Student: This site poses a mixed problem. The target shows an exposed strand where acidic side chains alternate with greasy ones, and nearby loops add a phenylalanine, prolines and a methionine. A binder has to pair with that strand, cover the grease and still live with the negative charge. The target is a transcriptional repressor from Cerasicoccus, perhaps only one domain of it.

The target sequence is MGKIFRETKQRAAILATLRIAEHPLTPKEIREQAADHAPGLGIATVYRNIRLLLDSQEIEALEVPGHRTCYLLPRSNQRAVVICRKTNRVRLAEGMDIKIDHDSLPEGFQPEEIEIYIYGQFVDED

The starting binder, a 65-residue miniprotein, is MLEIERRDDNYLQLVYEWDYLDKNGEPVTIIIKITVPKSDDFDEDRAARLIKLMAALVELLIKQQ

The predicted pose of the binder on its target:
Amino acid sequence: MGKIFRETKQRAAILATLRIAEHPLTPKEIREQAADHAPGLGIATVYRNIRLLLDSQEIEALEVPGHRTCYLLPRSNQRAVVICRKTNRVRLAEGMDIKIDHDSLPEGFQPEEIEIYIYGQFVDED
Amino acid sequence: MLEIERRDDNYLQLVYEWDYLDKNGEPVTIIIKITVPKSDDFDEDRAARLIKLMAALVELLIKQQ
Repeated sequence: MGKIFRETKQRAAILATLRIAEHPLTPKEIREQAADHAPGLGIATVYRNIRLLLDSQEIEALEVPGHRTCYLLPRSNQRAVVICRKTNRVRLAEGMDIKIDHDSLPEGFQPEEIEIYIYGQFVDED
Repeated sequence: MLEIERRDDNYLQLVYEWDYLDKNGEPVTIIIKITVPKSDDFDEDRAARLIKLMAALVELLIKQQ
């Protein structure tokens, strides 16, 4: 009883953390930011819940070249990924929703996935 | 620079990377990855031109920000 309730609470804390952040997080960042809602949350528990949430399709993995895997709530639209070279923070680009019009693509060119990664420095980083 | 990588038996990944300096002189790197189904219809030259056009458009949008 208590173990099942605690695991449900830990999973909910992780999901709430991702919802509040509104940007991709690493497992370390998830643990740090979820700790206020689920004290005593260990990194091994975070990885276990990430695996479960991926299997249930409640979160997505974001594989950024040269960066640790990040996780986020499932996206409805593709957005460019912006990486700060100084802080290694990862964000989804605001105002840069680049949508591919399939009618504009060359005939016979049918991409399954298009990923755009932009590495630079964020002006608003504190 | 355009590279083509076999992602698995059914897909190819086109990777384009280029570097430029923003208006403040800071380096920016853009990487575009396009995953396409492996097929006889695939034309590398047309895909490369499309990727370069997309990269140029992305650069223009960034500079306007």

Tutor: One caution first: the structures and the effects on binding come from a prediction model, so they are plausible guesses and nobody has measured them. In the starting model, the binder's third strand, roughly Pro27 to Pro37, pairs with the target's strand from Glu112 to Tyr119. The binder's helix covers Phe109, Met96 and Ile98 beside it.

Student: The first round makes four mutations at once: I34H and T35N on the pairing strand, A47V and I62W on the helix. Ile34 packs against the target's Phe109 and Ile114, Thr35 pairs backbone to backbone with Glu112 and Glu113, Ala47 sits on Phe109, and Ile62 covers Met96 and Ile118. What happens?

Tutor: The set is predicted to be severely harmful, so the starting design remains the template. The model no longer settles on a way for the two proteins to dock, which leaves no new contacts to read. Polar histidine replacing greasy Ile34 may contribute, but the four can't be separated.

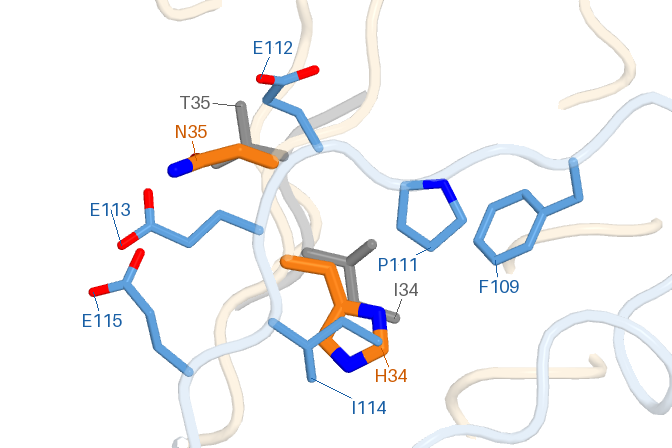
I34H and T35N laid onto the template's pose, with the old side chains in gray, the new ones in orange and the target's Phe109, Pro111, Glu112, Glu113, Ile114 and Glu115 in blue. The close-ups each come from a single predicted structure, whose polar contacts are dashed; a bond that most other predictions lack is treated as absent in the text.

Student: Next is E3T, on the binder's first strand. Glu3 has no lasting contact with the target.

Tutor: It is predicted to be harmless, and the template stays. Thr3 doesn't reach the target either. Elsewhere, the binder's Arg7 now forms a salt bridge with the target's Glu113, and Ile31 reaches Pro65. Losing a negative charge from the binder might suit an acidic target, but the ranking hardly moves.

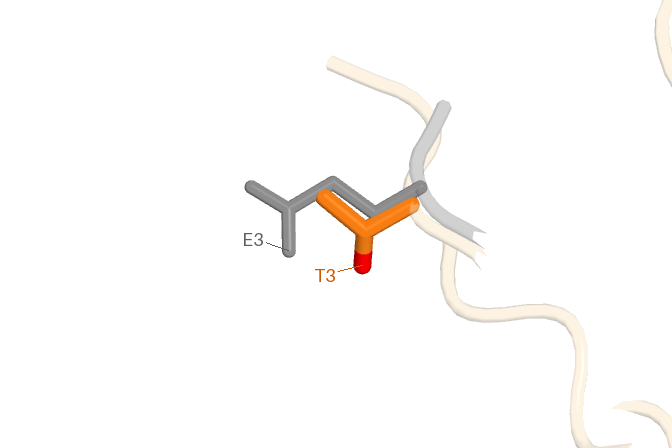
E3T on the binder's first strand, with no target residue close enough to be drawn.

Student: Then I31L, in the middle of the pairing strand. Ile31 pairs with the backbone of the target's Tyr117 and packs on Tyr117 and Tyr119.

Tutor: Another harmless mutation, by the prediction, and the template is unchanged. Leu31 keeps all of those contacts and adds Pro65. The two side chains are equally greasy and the same size, which probably explains the tie.

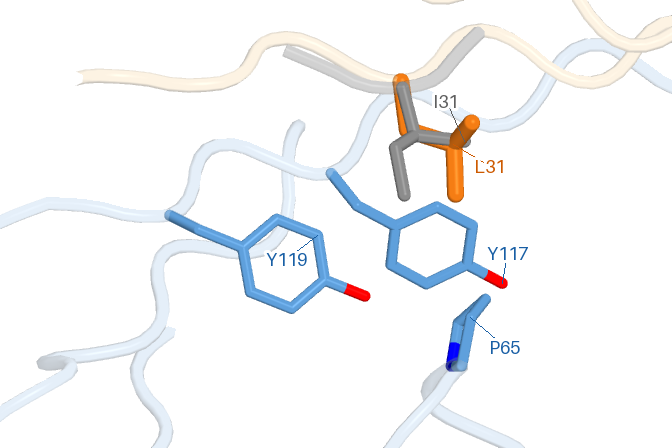
I31L beside the target's Pro65, Tyr117 and Tyr119.

Student: What about L61F, near the end of the helix? Leu61 packs on the target's Ile98.

Tutor: The model expects no real change, so the template holds. Phe61 leans on Met96 instead of Ile98. One greasy contact seems to replace another.

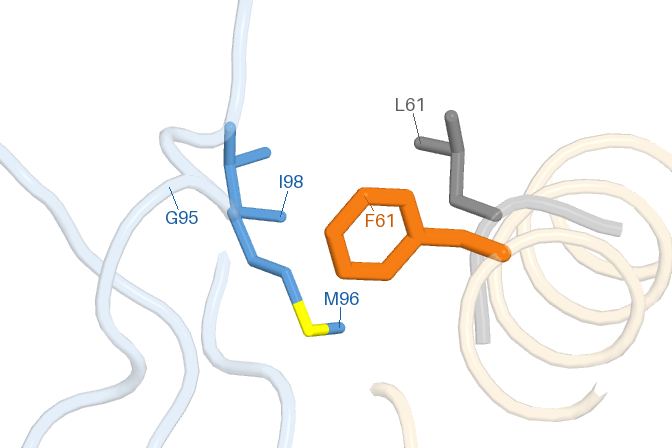
L61F near the target's Gly95, Met96 and Ile98.

Student: Now four together: I32M and K33R on the strand, L50I and I62V on the helix. Ile32 packs on the target's Ile116. Lys33 pairs with the backbone of Glu115 and lies along Glu115 and Tyr117. Leu50 covers Phe109, and Ile62 covers Met96 and Ile118.

Tutor: This combination is predicted to be badly harmful, and it is dropped. Again the model finds no docking it trusts. All four changes are mild in character, so the chemistry offers no obvious culprit, and the round can't assign blame.

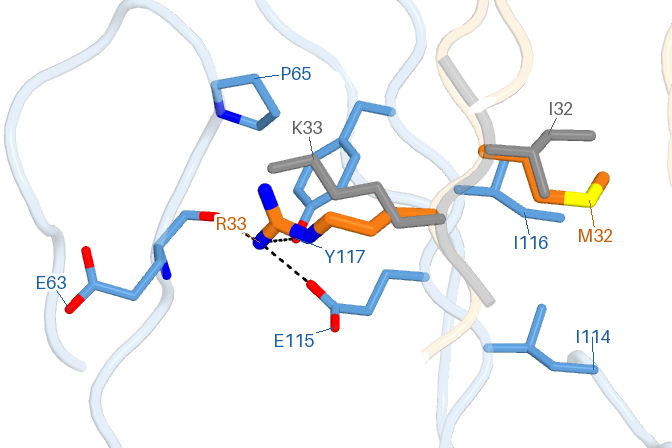
K33R and I32M with the target's Glu63, Pro65, Ile114, Glu115, Ile116 and Tyr117.

Student: Another foursome, all on the helix: R46I, A47L, L50V and V58I. Arg46 only grazes the target's Pro106, Ala47 and Leu50 both pack on Phe109, and Val58 packs on Ile116.

Tutor: Together they are predicted to be harmless, and the template stays. Val50 still covers Phe109 and Ile46 brushes Pro106 and Phe109, while Leu47 and Ile58 hold nothing steadily. The binder's Gln64 picks up Met96. Gains and losses may cancel, though the contacts don't prove it.

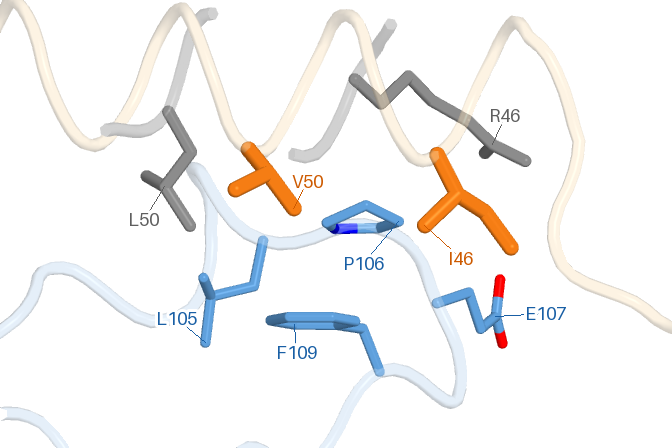
L50V and R46I near the target's Leu105, Pro106, Glu107 and Phe109.

Student: Q65H changes the binder's last residue, where Gln65 makes only slight contact with the target's Met96.

Tutor: Predicted harmless, with no change of template. His65 loses even that touch. Meanwhile Ile31 reaches Pro65, and Arg46 hydrogen-bonds to the backbone of Glu107. Little was at stake at this loose end, which fits the result.

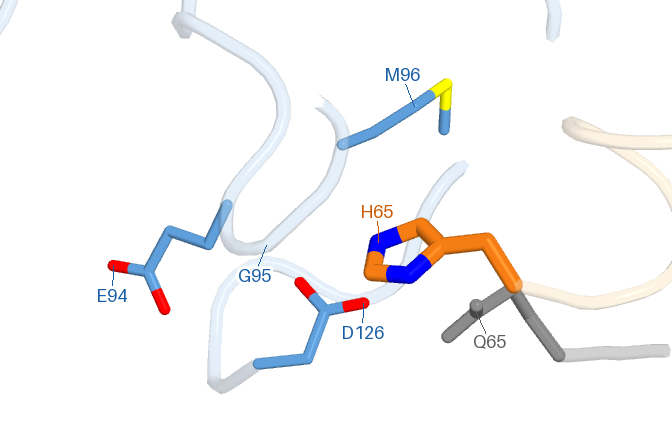
Q65H at the binder's tail, with the target's Glu94, Gly95, Met96 and Asp126.

Student: T29V goes back to the pairing strand. Thr29 hydrogen-bonds to the target's Arg85, pairs with the backbone of Tyr119 and packs on that tyrosine.

Tutor: This one is predicted to be plainly harmful, so Thr29 stays. The docking becomes uncertain, and no contacts can be compared. Valine has about threonine's size but no hydroxyl, so a lost polar contact with Arg85 is a possible reason, and only that.

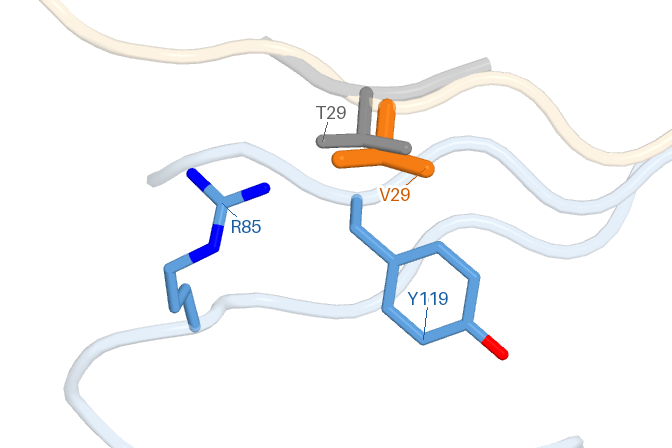
T29V beside the target's Arg85 and Tyr119.

Student: And T35G alone? Thr35 still pairs with the backbone of the target's Glu112 and Glu113.

Tutor: It is predicted to be severely harmful, and the template keeps Thr35. The model loses its trusted docking altogether. Glycine has no side chain and is very flexible, so it may loosen the strand just where it must pair.

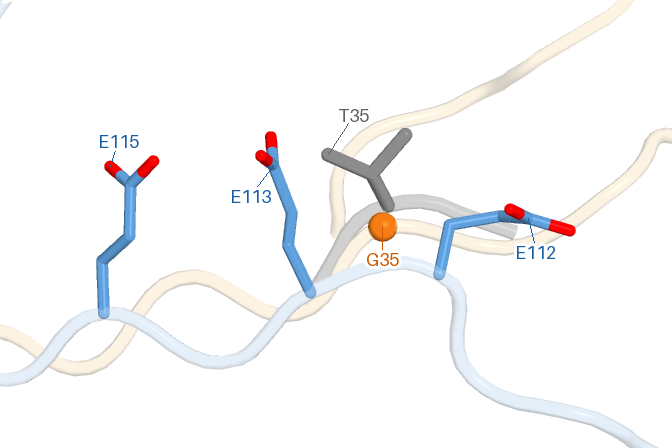
T35G with the target's Glu112, Glu113 and Glu115.

Student: L50G also introduces glycine, this time in the helix, where Leu50 packs on the target's Phe109.

Tutor: Here the mutation is predicted to be clearly helpful, and L50G enters the template. Gly50 merely brushes Pro106 and Phe109. In exchange, the binder's Leu14 packs on Phe109, Tyr11 hydrogen-bonds to Glu112, and Ile31 reaches Pro65. The smaller residue may leave room for Leu14 at Phe109.

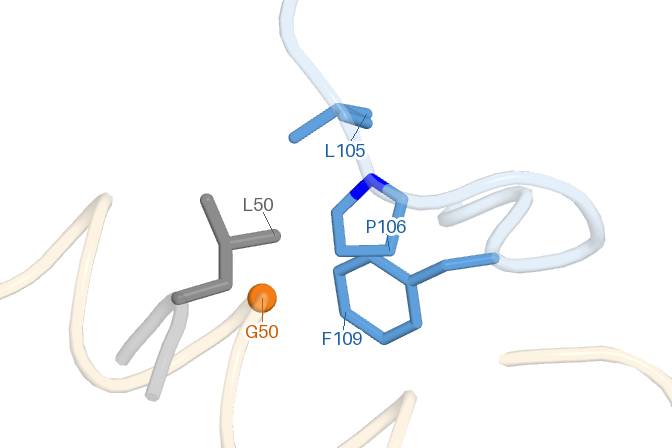
L50G near the target's Leu105, Pro106 and Phe109.

Student: With Gly50 in place, L61Q is next. In this template Leu61 makes only light contact with the target's Met96 and Ile98.

Tutor: The prediction is harmless, and the template doesn't change. Gln61 packs on Ile98, and its neighbor Val58 now does too. This edge of the site seems to accept a polar side chain as readily as a greasy one.

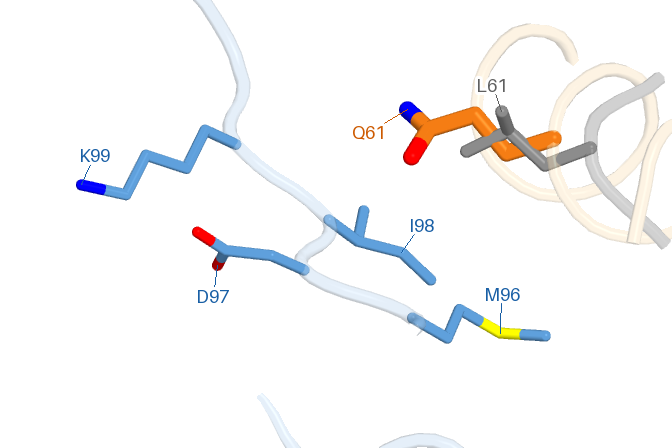
L61Q near the target's Met96, Asp97, Ile98 and Lys99.

Student: L57Q is a similar swap one turn earlier in the helix. Leu57 has no lasting contact with the target.

Tutor: It is predicted to be helpful, again by a clear margin, and it joins the template. Gln57 hydrogen-bonds to Ser104 and to the backbone of Asp101, and packs on Ile100 and Asp101. Ile32 also regains Ile116, though Ile34 lets go of Phe109 and Ile62 of Met96. Glutamine's polar side chain can hydrogen-bond where leucine's can't, which likely matters here.

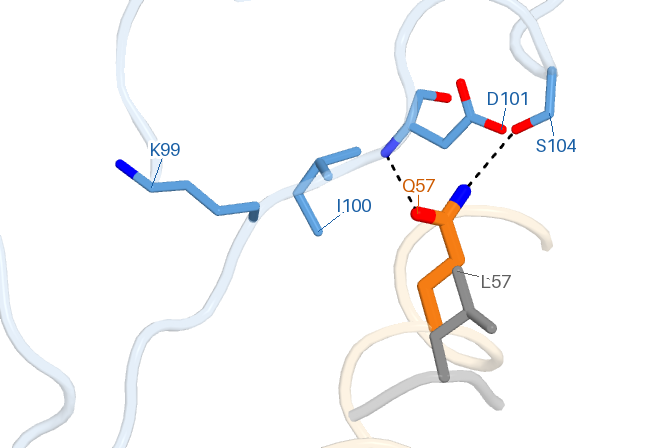
L57Q with the target's Lys99, Ile100, Asp101 and Ser104.

Student: On that template, four mutations arrive together: I30E on the strand, and A47R, L61F and I62V on the helix. Ile30 packs on the target's Ile118, Ala47 on Phe109, Leu61 on Ile98, and Ile62 on Ile118.

Tutor: The group is predicted to be severely harmful, and the template stays. No dependable docking survives. Glu30 would put a negative charge against greasy Ile118, a plausible problem, but the other three changes share the suspicion.

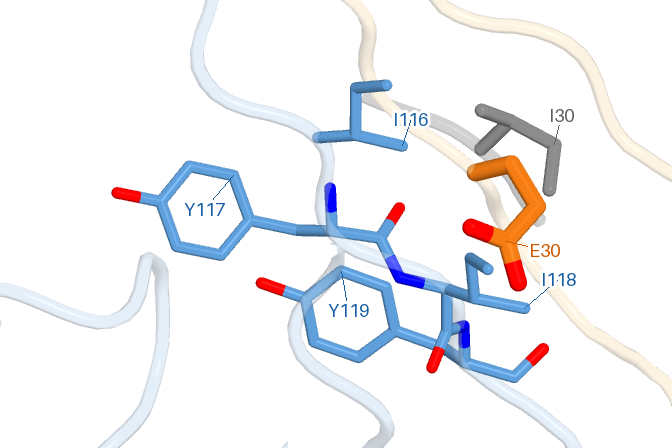
I30E laid onto the template's pose, with the target's Ile116, Tyr117, Ile118 and Tyr119.

Student: K33P, then. Lys33 pairs with the backbone of the target's Glu115 and packs on Glu115 and Tyr117.

Tutor: A severely harmful mutation, according to the model, so Lys33 remains. The docking is lost once more. Proline often disrupts paired strands, and this position sits in the middle of one.

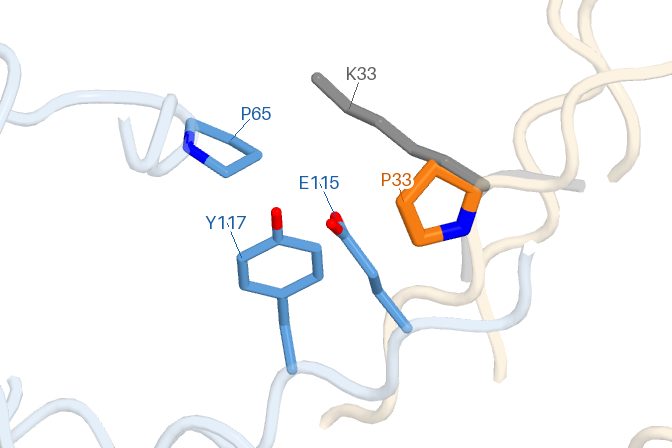
K33P beside the target's Pro65, Glu115 and Tyr117.

Student: Next come E26V, P27L and V36D on the strand, with Q65M at the tail. Glu26 just grazes the target's Gln121, Pro27's backbone hydrogen-bonds to Arg85, Val36 packs on Phe109 and Pro111, and Gln65 packs on Met96.

Tutor: As a set they are predicted to be harmful, to a plain rather than extreme degree, and the template stands. Val26 packs on Gln121, Leu27 keeps the bond to Arg85, and Met65 keeps Met96. Asp36, however, only skims Gln110, while Tyr11 loses Glu112 and Leu14 loses Phe109. A charged residue replacing greasy Val36 is a reasonable suspect, but the round doesn't isolate it.

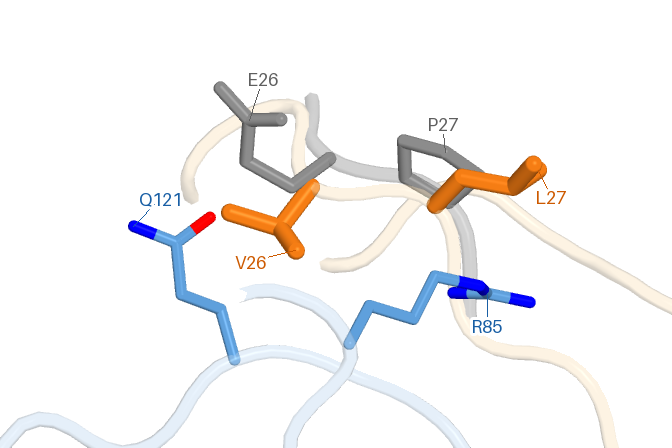
P27L and E26V with the target's Arg85 and Gln121.

Student: Four more: I32L, K33R, S39N and L61Q. Ile32 packs on the target's Ile116, Lys33 has the contacts it had before K33P, Ser39 touches nothing, and Leu61 packs on Ile98.

Tutor: This set is predicted to be clearly helpful, and all four mutations enter the template. Leu32 keeps Ile116. Arg33 keeps Lys33's contacts and adds a salt bridge with Glu115 and hydrogen bonds to Tyr117 and the backbone of Glu63. Gln61 stays on Ile98 and hydrogen-bonds to the backbone of Lys99, and Asn39 touches nothing. Arginine's positive charge suits this acidic strand, yet the credit belongs to the group, since K33R also appeared in a failed set.

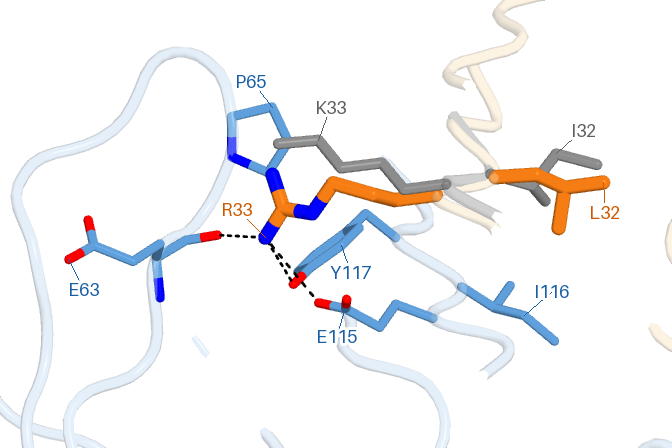
K33R and I32L with the target's Glu63, Pro65, Glu115, Ile116 and Tyr117.

Student: Does R46K matter now? In this template Arg46 packs on the target's Pro106 and Gly108.

Tutor: It is predicted to be harmless, and Arg46 stays. Lys46 packs on Pro106 and Phe109 and hydrogen-bonds to the backbone of Glu107. Ile34 regains Phe109, but Tyr11's hydrogen bond to Glu112, Leu32's packing on Ile116 and Pro37's on Gln110 all go. Both side chains are long and positive, in keeping with a near tie.

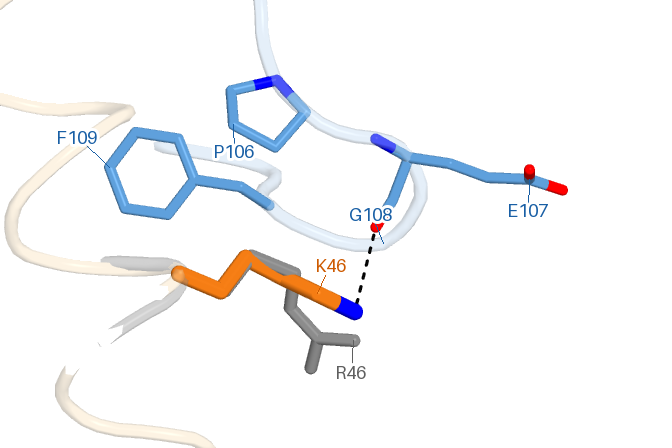
R46K near the target's Pro106, Glu107, Gly108 and Phe109.

Student: And T29I? Thr29 still bonds to the target's Arg85 and pairs with and packs on Tyr119.

Tutor: It comes out as harmless, and the template keeps Thr29. Ile29 loses the hydrogen bond to Arg85 but keeps Tyr119, and Pro27 now packs on Arg85. So that lost bond alone can't explain why T29V did badly on the earlier template, and the contacts don't settle the difference.

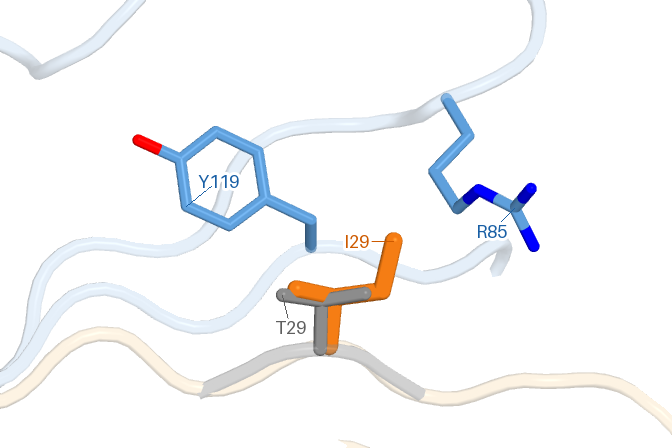
T29I beside the target's Arg85 and Tyr119.

Student: Which design stands as the best, then?

Tutor: The template from the I32L, K33R, S39N and L61Q round, which also carries L50G and L57Q. It is predicted to be a large improvement on the starting design, with a confident interface.

The best design is MLEIERRDDNYLQLVYEWDYLDKNGEPVTIILRITVPKNDDFDEDRAARGIKLMAAQVELQIKQQ

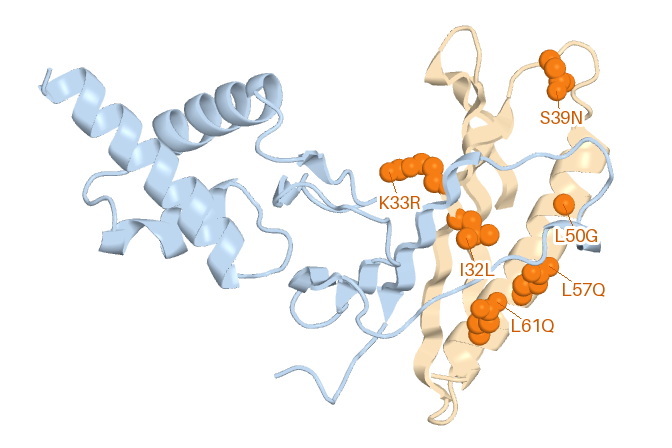
The whole final complex, with the target in pale blue, the binder in pale orange and the side chains that differ from the start as orange spheres.

Student: So what does this target want from a binder?

Tutor: Above all, the predictions favor an intact pairing strand. Proline at 33 and glycine at 35 each ruin the predicted docking on their own. Along that strand, greasy residues at 30, 31, 32, 34 and 36 meet the target's isoleucines, tyrosines, Phe109 and Pro111. Leucine does as well as isoleucine at 31, while polar or charged replacements at 30, 34 and 36 appear only in sets that fail. Position 33 looks suited to a long positive side chain facing Glu115, with arginine's advantage over lysine still unproven. Threonine is the safe choice at 29, where isoleucine is tolerated and valine isn't.

Student: And the helix?

Tutor: There the predictions favor a small residue at 50, with Leu14, Ala47 and Met54 covering Phe109, and glutamine at 57 for Asp101 and Ser104. Position 61 is forgiving: phenylalanine and glutamine are each harmless alone. Ile62 is best left in place, since valine and tryptophan there occur only in failing sets, though neither was tested alone. The thing to avoid is weakening the strand, or putting a negative charge where this acidic target offers grease.